A helical glutamate stands out in this site on the Janthinobacterium ribonuclease VapC, because side chains from both halves of the starting antibody Fv converge on it. The structures and outcomes described here all come from computation, and none has been measured in the lab.

Target: MGAYLVDTDVIVAARKGSAAPAGVVAFFEQIAPEDRYVPVQVIAELRAGIQPSWRREAALDALALEGWLEAVLAEYAPRLLEFDLDCALVCARLQGRGTMLSVDRQIAAMGIAYGLTVVSGRLDSFAAQGLRLENPFK

Starting Fv: VH: QVQLVQSGAEVKKPGASVKVSCKASGYTFTKYAIHWVRQAPGQGLEWMGYINPKNGETKYNEKFRGKATMTSDTSASTAYMELSSLRSDDTAVYYCARRLLFESGLAYWGQGTTVTVSS VL: DIVMTQSPSTLSASVGDRVTITCKASQDVFFDVAWYQQKPGKAPKLLISDTFFLASGVPSRFSGSGSGTEFTLTISSLQPDDFATYFCQQDWEDPRTFGQGTKLEIK

Binder residues are marked HC (heavy chain) or LC (light chain), and unmarked residues belong to the target. Numbering is sequential along each chain. Each step is compared with the parent sequence, meaning the best design up to that point.

## Step 1: HC R99L

HC R99, in CDR-H3, forms a salt bridge with D61. With leucine there, the Fv is expected to be a much weaker binder, and the edit is dropped. No reliable pose emerges, plausibly because a short, neutral side chain cannot pair with the aspartate.

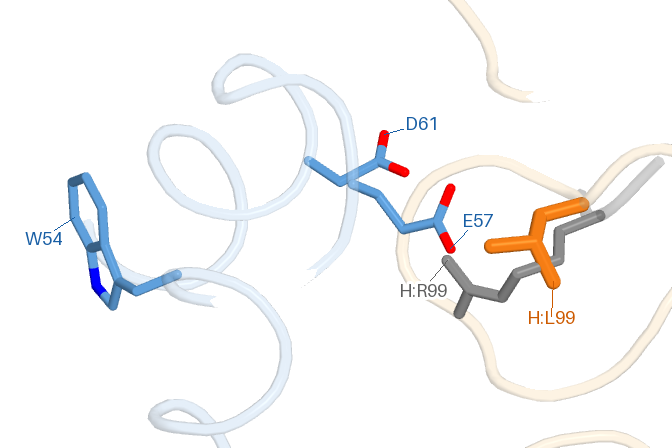
HC R99L near W54, E57 and D61, with the old side chain in gray, the new one in orange and target residues in blue. These views use one predicted model apiece and draw its polar contacts as dashes; some don't hold up in repeat predictions, and the text doesn't count them.

## Step 2: LC F52I

Isoleucine replaces a CDR-L2 ring that rests against D9, A13 and F137. The modelled interaction gets far weaker, so the parent sequence stays. The Fv cannot be placed with confidence. Isoleucine is also hydrophobic, which suggests that the ring's flat shape and reach matter.

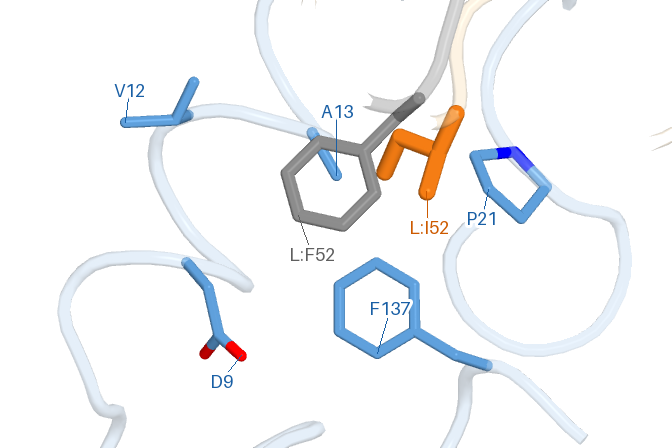
LC F52I beside D9, A13, P21 and F137.

## Step 3: LC F52K

The same phenylalanine, lying on D9, A13 and F137, now becomes lysine. Predicted binding falls sharply and the edit is discarded. Lysine could in principle pair with D9, but no dependable pose supports that. Putting a charge against A13 and F137 probably adds to the cost of losing the ring.

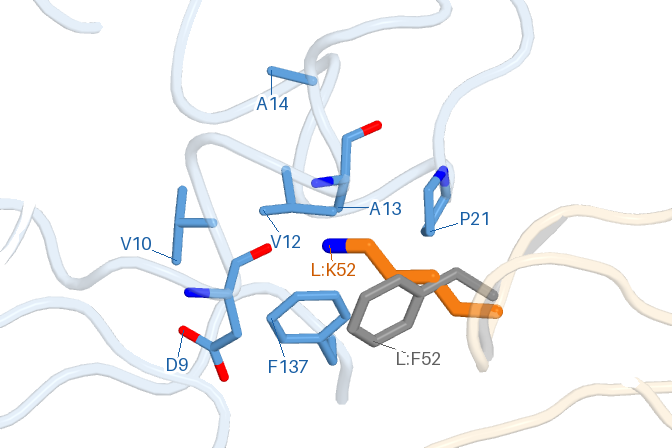
LC F52K laid onto the parent sequence's pose, near D9, A13 and F137.

## Step 4: HC E103W

In CDR-H3, HC E103 lies along K16 and makes a salt bridge with it. The tryptophan variant is expected to bind much more weakly and is not kept. Its placement is uncertain, but the likely problem is that a bulky, neutral ring leaves K16 without its countercharge.

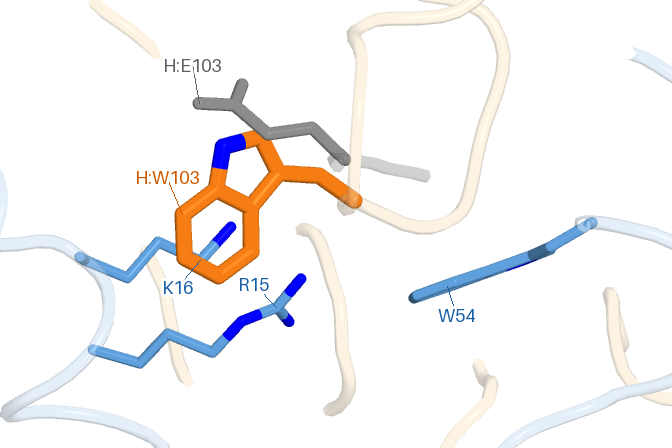
HC E103W with R15, K16 and W54.

## Step 5: LC F52Y

This edit adds just a hydroxyl to the ring that contacts D9, A13 and F137. The modelled interaction becomes far weaker, and phenylalanine stays. There is no trustworthy pose to inspect. Taken with isoleucine and lysine, the result suggests a snug spot that suits a flat ring without a polar tip.

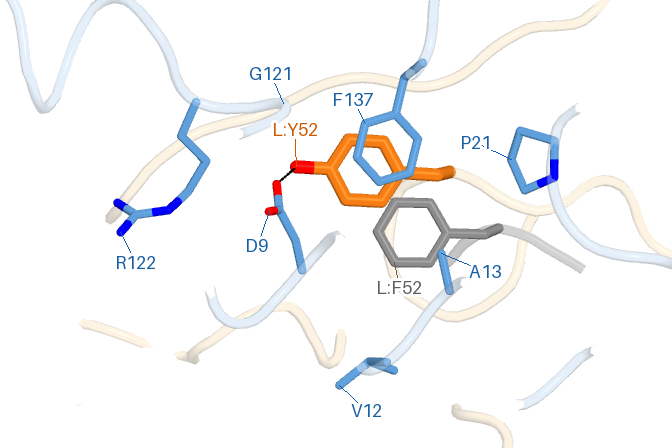
LC F52Y among D9, A13, P21, R122 and F137.

## Step 6: HC L101Y, LC F31G, LC D91S

HC L101 only grazes D61, LC F31 in CDR-L1 covers T8, D9 and V12, and LC D91 has no consistent target contact. Together the edits give a much weaker predicted binder, and none is retained. The complex has no well-defined arrangement. Removing the LC F31 ring is a reasonable suspect, although this variant does not isolate it.

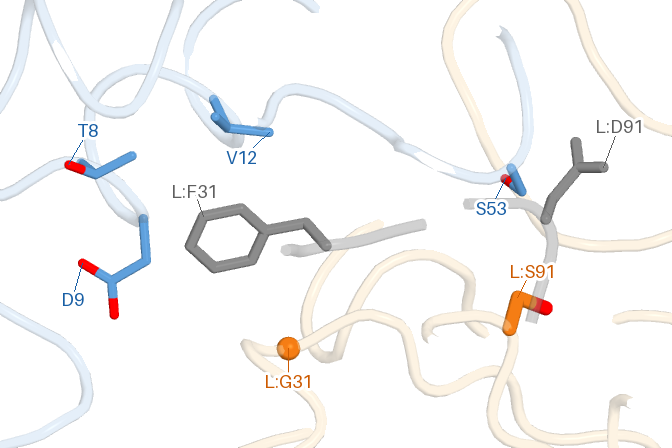
LC F31G and LC D91S with T8, D9, V12 and S53.

## Step 7: HC A33G, LC F30L, LC E93I

HC A33 touches E57, while LC F30 in CDR-L1 sits among T8, V12, E45, L46 and G49. LC E93 makes no lasting contact. Modelled binding is far weaker, so the parent sequence is unchanged. No convincing pose results. Shrinking the contacting side chains may loosen the packing, but the effects cannot be separated.

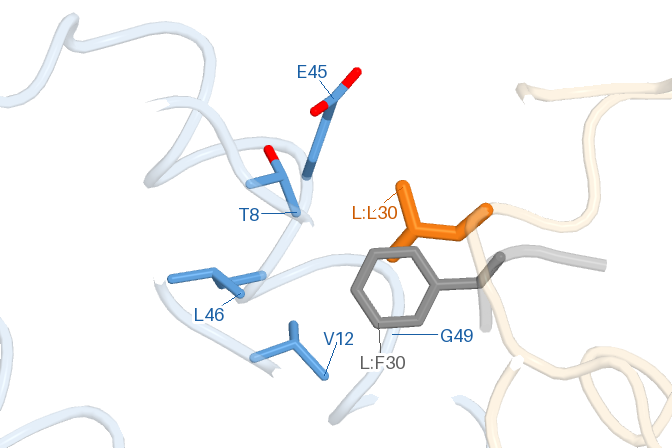
LC F30L against T8, V12, E45, L46 and G49.

## Step 8: HC Y50P, HC F102L, LC F30I

HC Y50 leans on E57. HC F102 contacts D61 and A64 and makes backbone hydrogen bonds with R15 and D61, while LC F30 occupies the patch around V12 and L46. This combination is expected to be a much weaker binder and is set aside. Its contacts cannot be read reliably. Every edit removes an aromatic ring, and proline may also distort its strand.

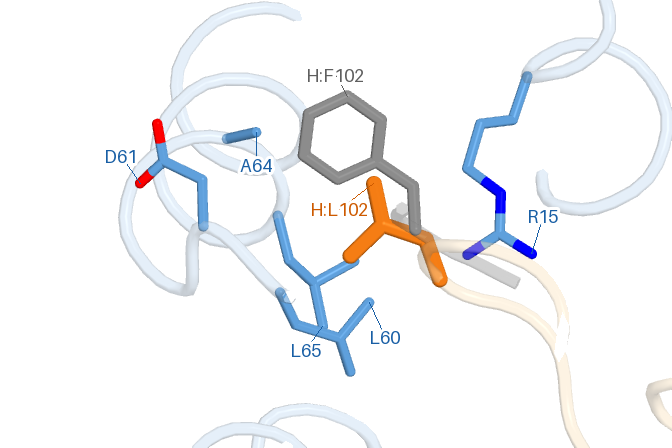
HC F102L near R15, D61, A64 and L65.

## Step 9: HC Y50H, LC F31H, LC D91E

Histidines replace HC Y50, on E57, and LC F31, on T8, D9 and V12. LC D91, which has no stable partner on the target, grows by one carbon. The modelled interaction weakens greatly, and the edits are dropped. The pose is unresolved. Smaller, more polar rings may cover these surfaces poorly, though no single edit can be blamed.

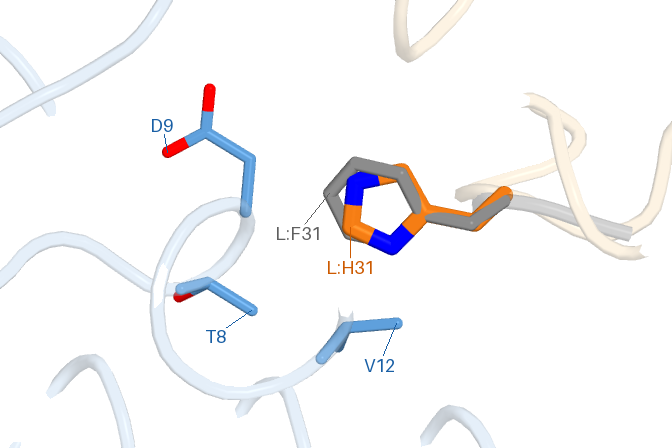
LC F31H laid onto the parent sequence's pose, beside T8, D9 and V12.

## Step 10: LC F30K

Lysine takes the place of the ring lying among T8, V12, E45, L46 and G49. A far weaker binder is predicted, so the edit is rejected. The Fv finds no clear position. Although E45 is close, the patch seems to call for nonpolar surface more than for a countercharge.

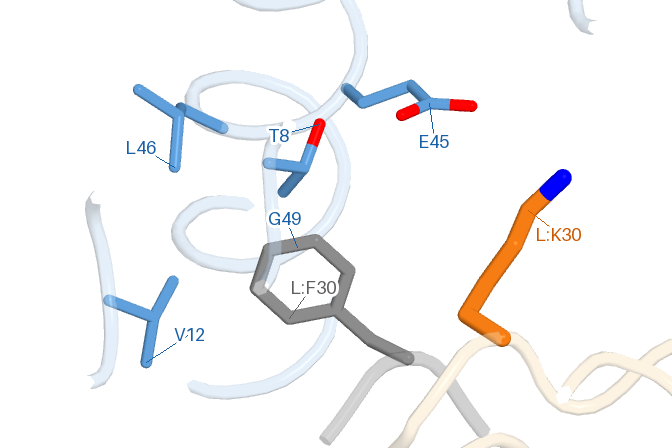
LC F30K with T8, V12, E45, L46 and G49.

## Step 11: LC F30W

The same ring, on T8, V12, E45, L46 and G49, is enlarged to tryptophan. The modelled interaction gets stronger, and this variant becomes the parent sequence.

LC W30 keeps V12, L46 and G49, gives up T8 and E45, and reaches I50. Elsewhere, LC F53 gains contact with R15. The indole trades polar neighbours for a hydrophobic one, which likely explains the gain and agrees with the lysine result.

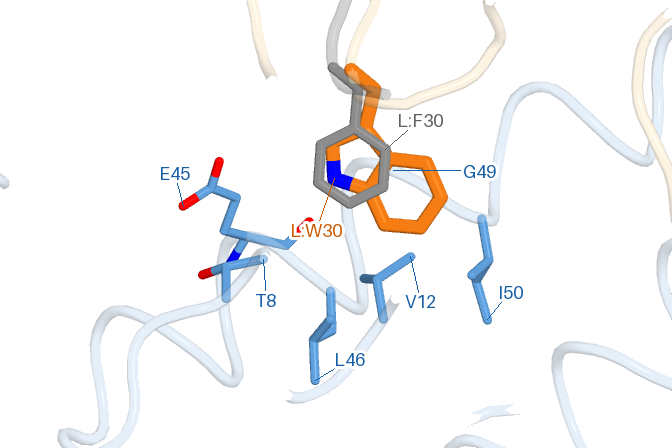
LC F30W among T8, V12, E45, L46, G49 and I50.

## Step 12: LC D91A

In the new parent sequence, LC D91 in CDR-L3 has a backbone hydrogen bond with R56. With alanine there, the Fv is expected to be a stronger binder, and the edit is carried forward.

LC A91 has no persistent target contact, and HC F102 stops packing against D61, so the contacts do not explain the gain. One possibility is that the aspartate's charge was costly to bury at the interface.

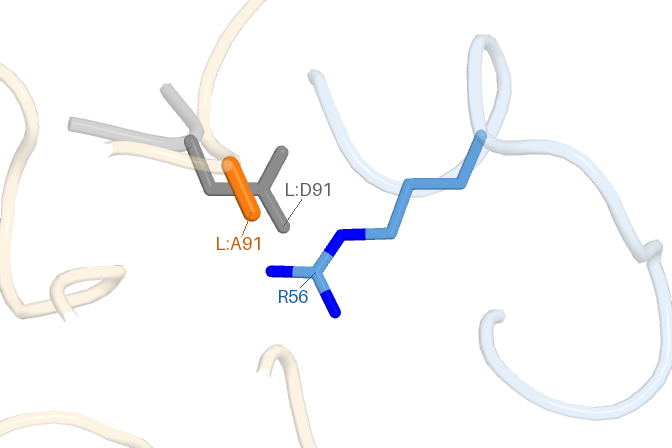
LC D91A beside R56.

## Step 13: HC K31S, HC F102N, LC A91H

Neither HC K31 nor LC A91 steadily engages the target. HC F102 now rests on R15, A64, L65 and W68, with a backbone hydrogen bond to D61. Predicted binding strengthens, and all three edits join the parent sequence.

HC N102 makes backbone hydrogen bonds with R15 and D61 and lies against D61. LC H91 just brushes W54, and HC S31 still has no regular contact. A smaller residue may let CDR-H3 settle into better hydrogen bonding, but the credit belongs to the set.

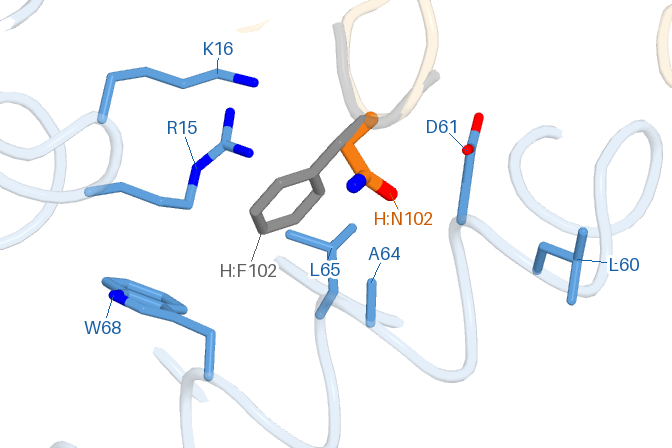
HC F102N with R15, D61, A64, L65 and W68.

## Step 14: LC W30M, LC D32M, LC W92S

LC W30 covers V12, L46, G49 and I50, LC D32 forms a salt bridge with R55, and LC W92 lies over G49, P52 and W54. The modelled interaction gets much weaker, and the parent sequence stands. No credible pose remains. Losing both indoles and a charge pair probably strips away too much, though each edit's share is unknown.

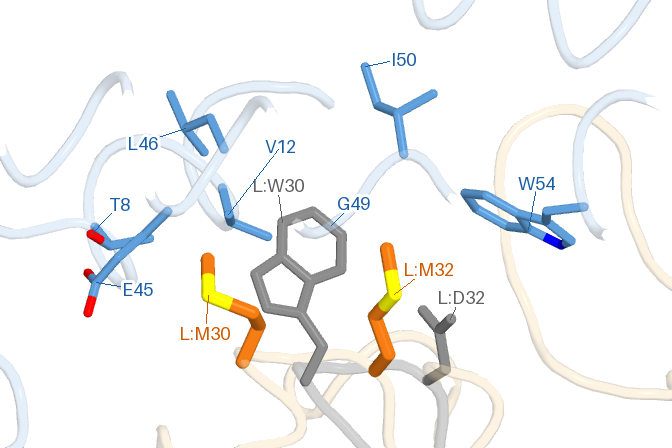
LC W30M and LC D32M near V12, L46, G49, I50 and W54.

## Step 15: HC R99F

HC R99 now forms salt bridges with both E57 and D61. The phenylalanine variant is expected to be a weaker binder, so arginine stays. HC F99 scarcely reaches E57, and HC N102 loses its backbone hydrogen bond with R15. As with leucine, hydrophobic bulk appears unable to replace a positive charge facing these acids.

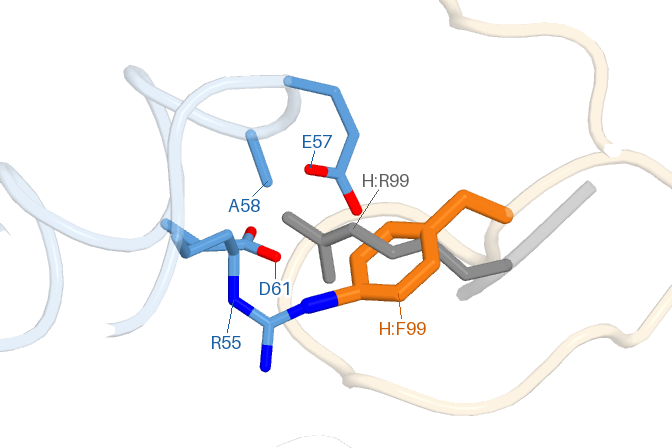
HC R99F with R55, E57, A58 and D61.

## The resulting design

The best design overall comes from step 13 and differs from the start by HC K31S, HC F102N, LC F30W and LC D91H. It is expected to be a much stronger binder than the starting Fv, although confidence in its modelled interface is only moderate.

Final Fv: VH: QVQLVQSGAEVKKPGASVKVSCKASGYTFTSYAIHWVRQAPGQGLEWMGYINPKNGETKYNEKFRGKATMTSDTSASTAYMELSSLRSDDTAVYYCARRLLNESGLAYWGQGTTVTVSS VL: DIVMTQSPSTLSASVGDRVTITCKASQDVWFDVAWYQQKPGKAPKLLISDTFFLASGVPSRFSGSGSGTEFTLTISSLQPDDFATYFCQQHWEDPRTFGQGTKLEIK

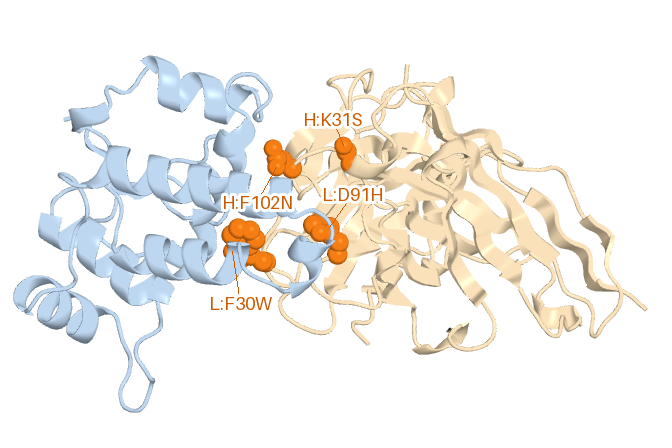
The whole final complex, with the target in pale blue, the binder in pale orange and side chains that differ from the start as orange spheres.

## What this target wants

The predictions favor aromatic light chain residues over the target's nonpolar surface. Tryptophan is the best residue tried at LC 30, against V12, L46, G49 and I50. LC 52, by A13, P21 and F137, prefers phenylalanine even to tyrosine. LC F31, LC F53 and LC W92 extend this packing, though none is tested alone.

Around the rings, the predictions favor matched charges, most clearly HC R99 facing E57 and D61, and HC E103 facing K16. The model also pairs LC D32 with R55, LC D50 with R15 and LC R96 with E57, the glutamate that HC H35 and HC Y50 also meet. Alanine is preferred to aspartate at LC 91, while LC H91, HC N102 and HC S31 are supported only as a group.

The edits to avoid, by these predictions, are hydrophobic replacements for HC R99 or HC E103, lysine at LC 30 or LC 52, and combinations that shrink or remove several contacting side chains at once.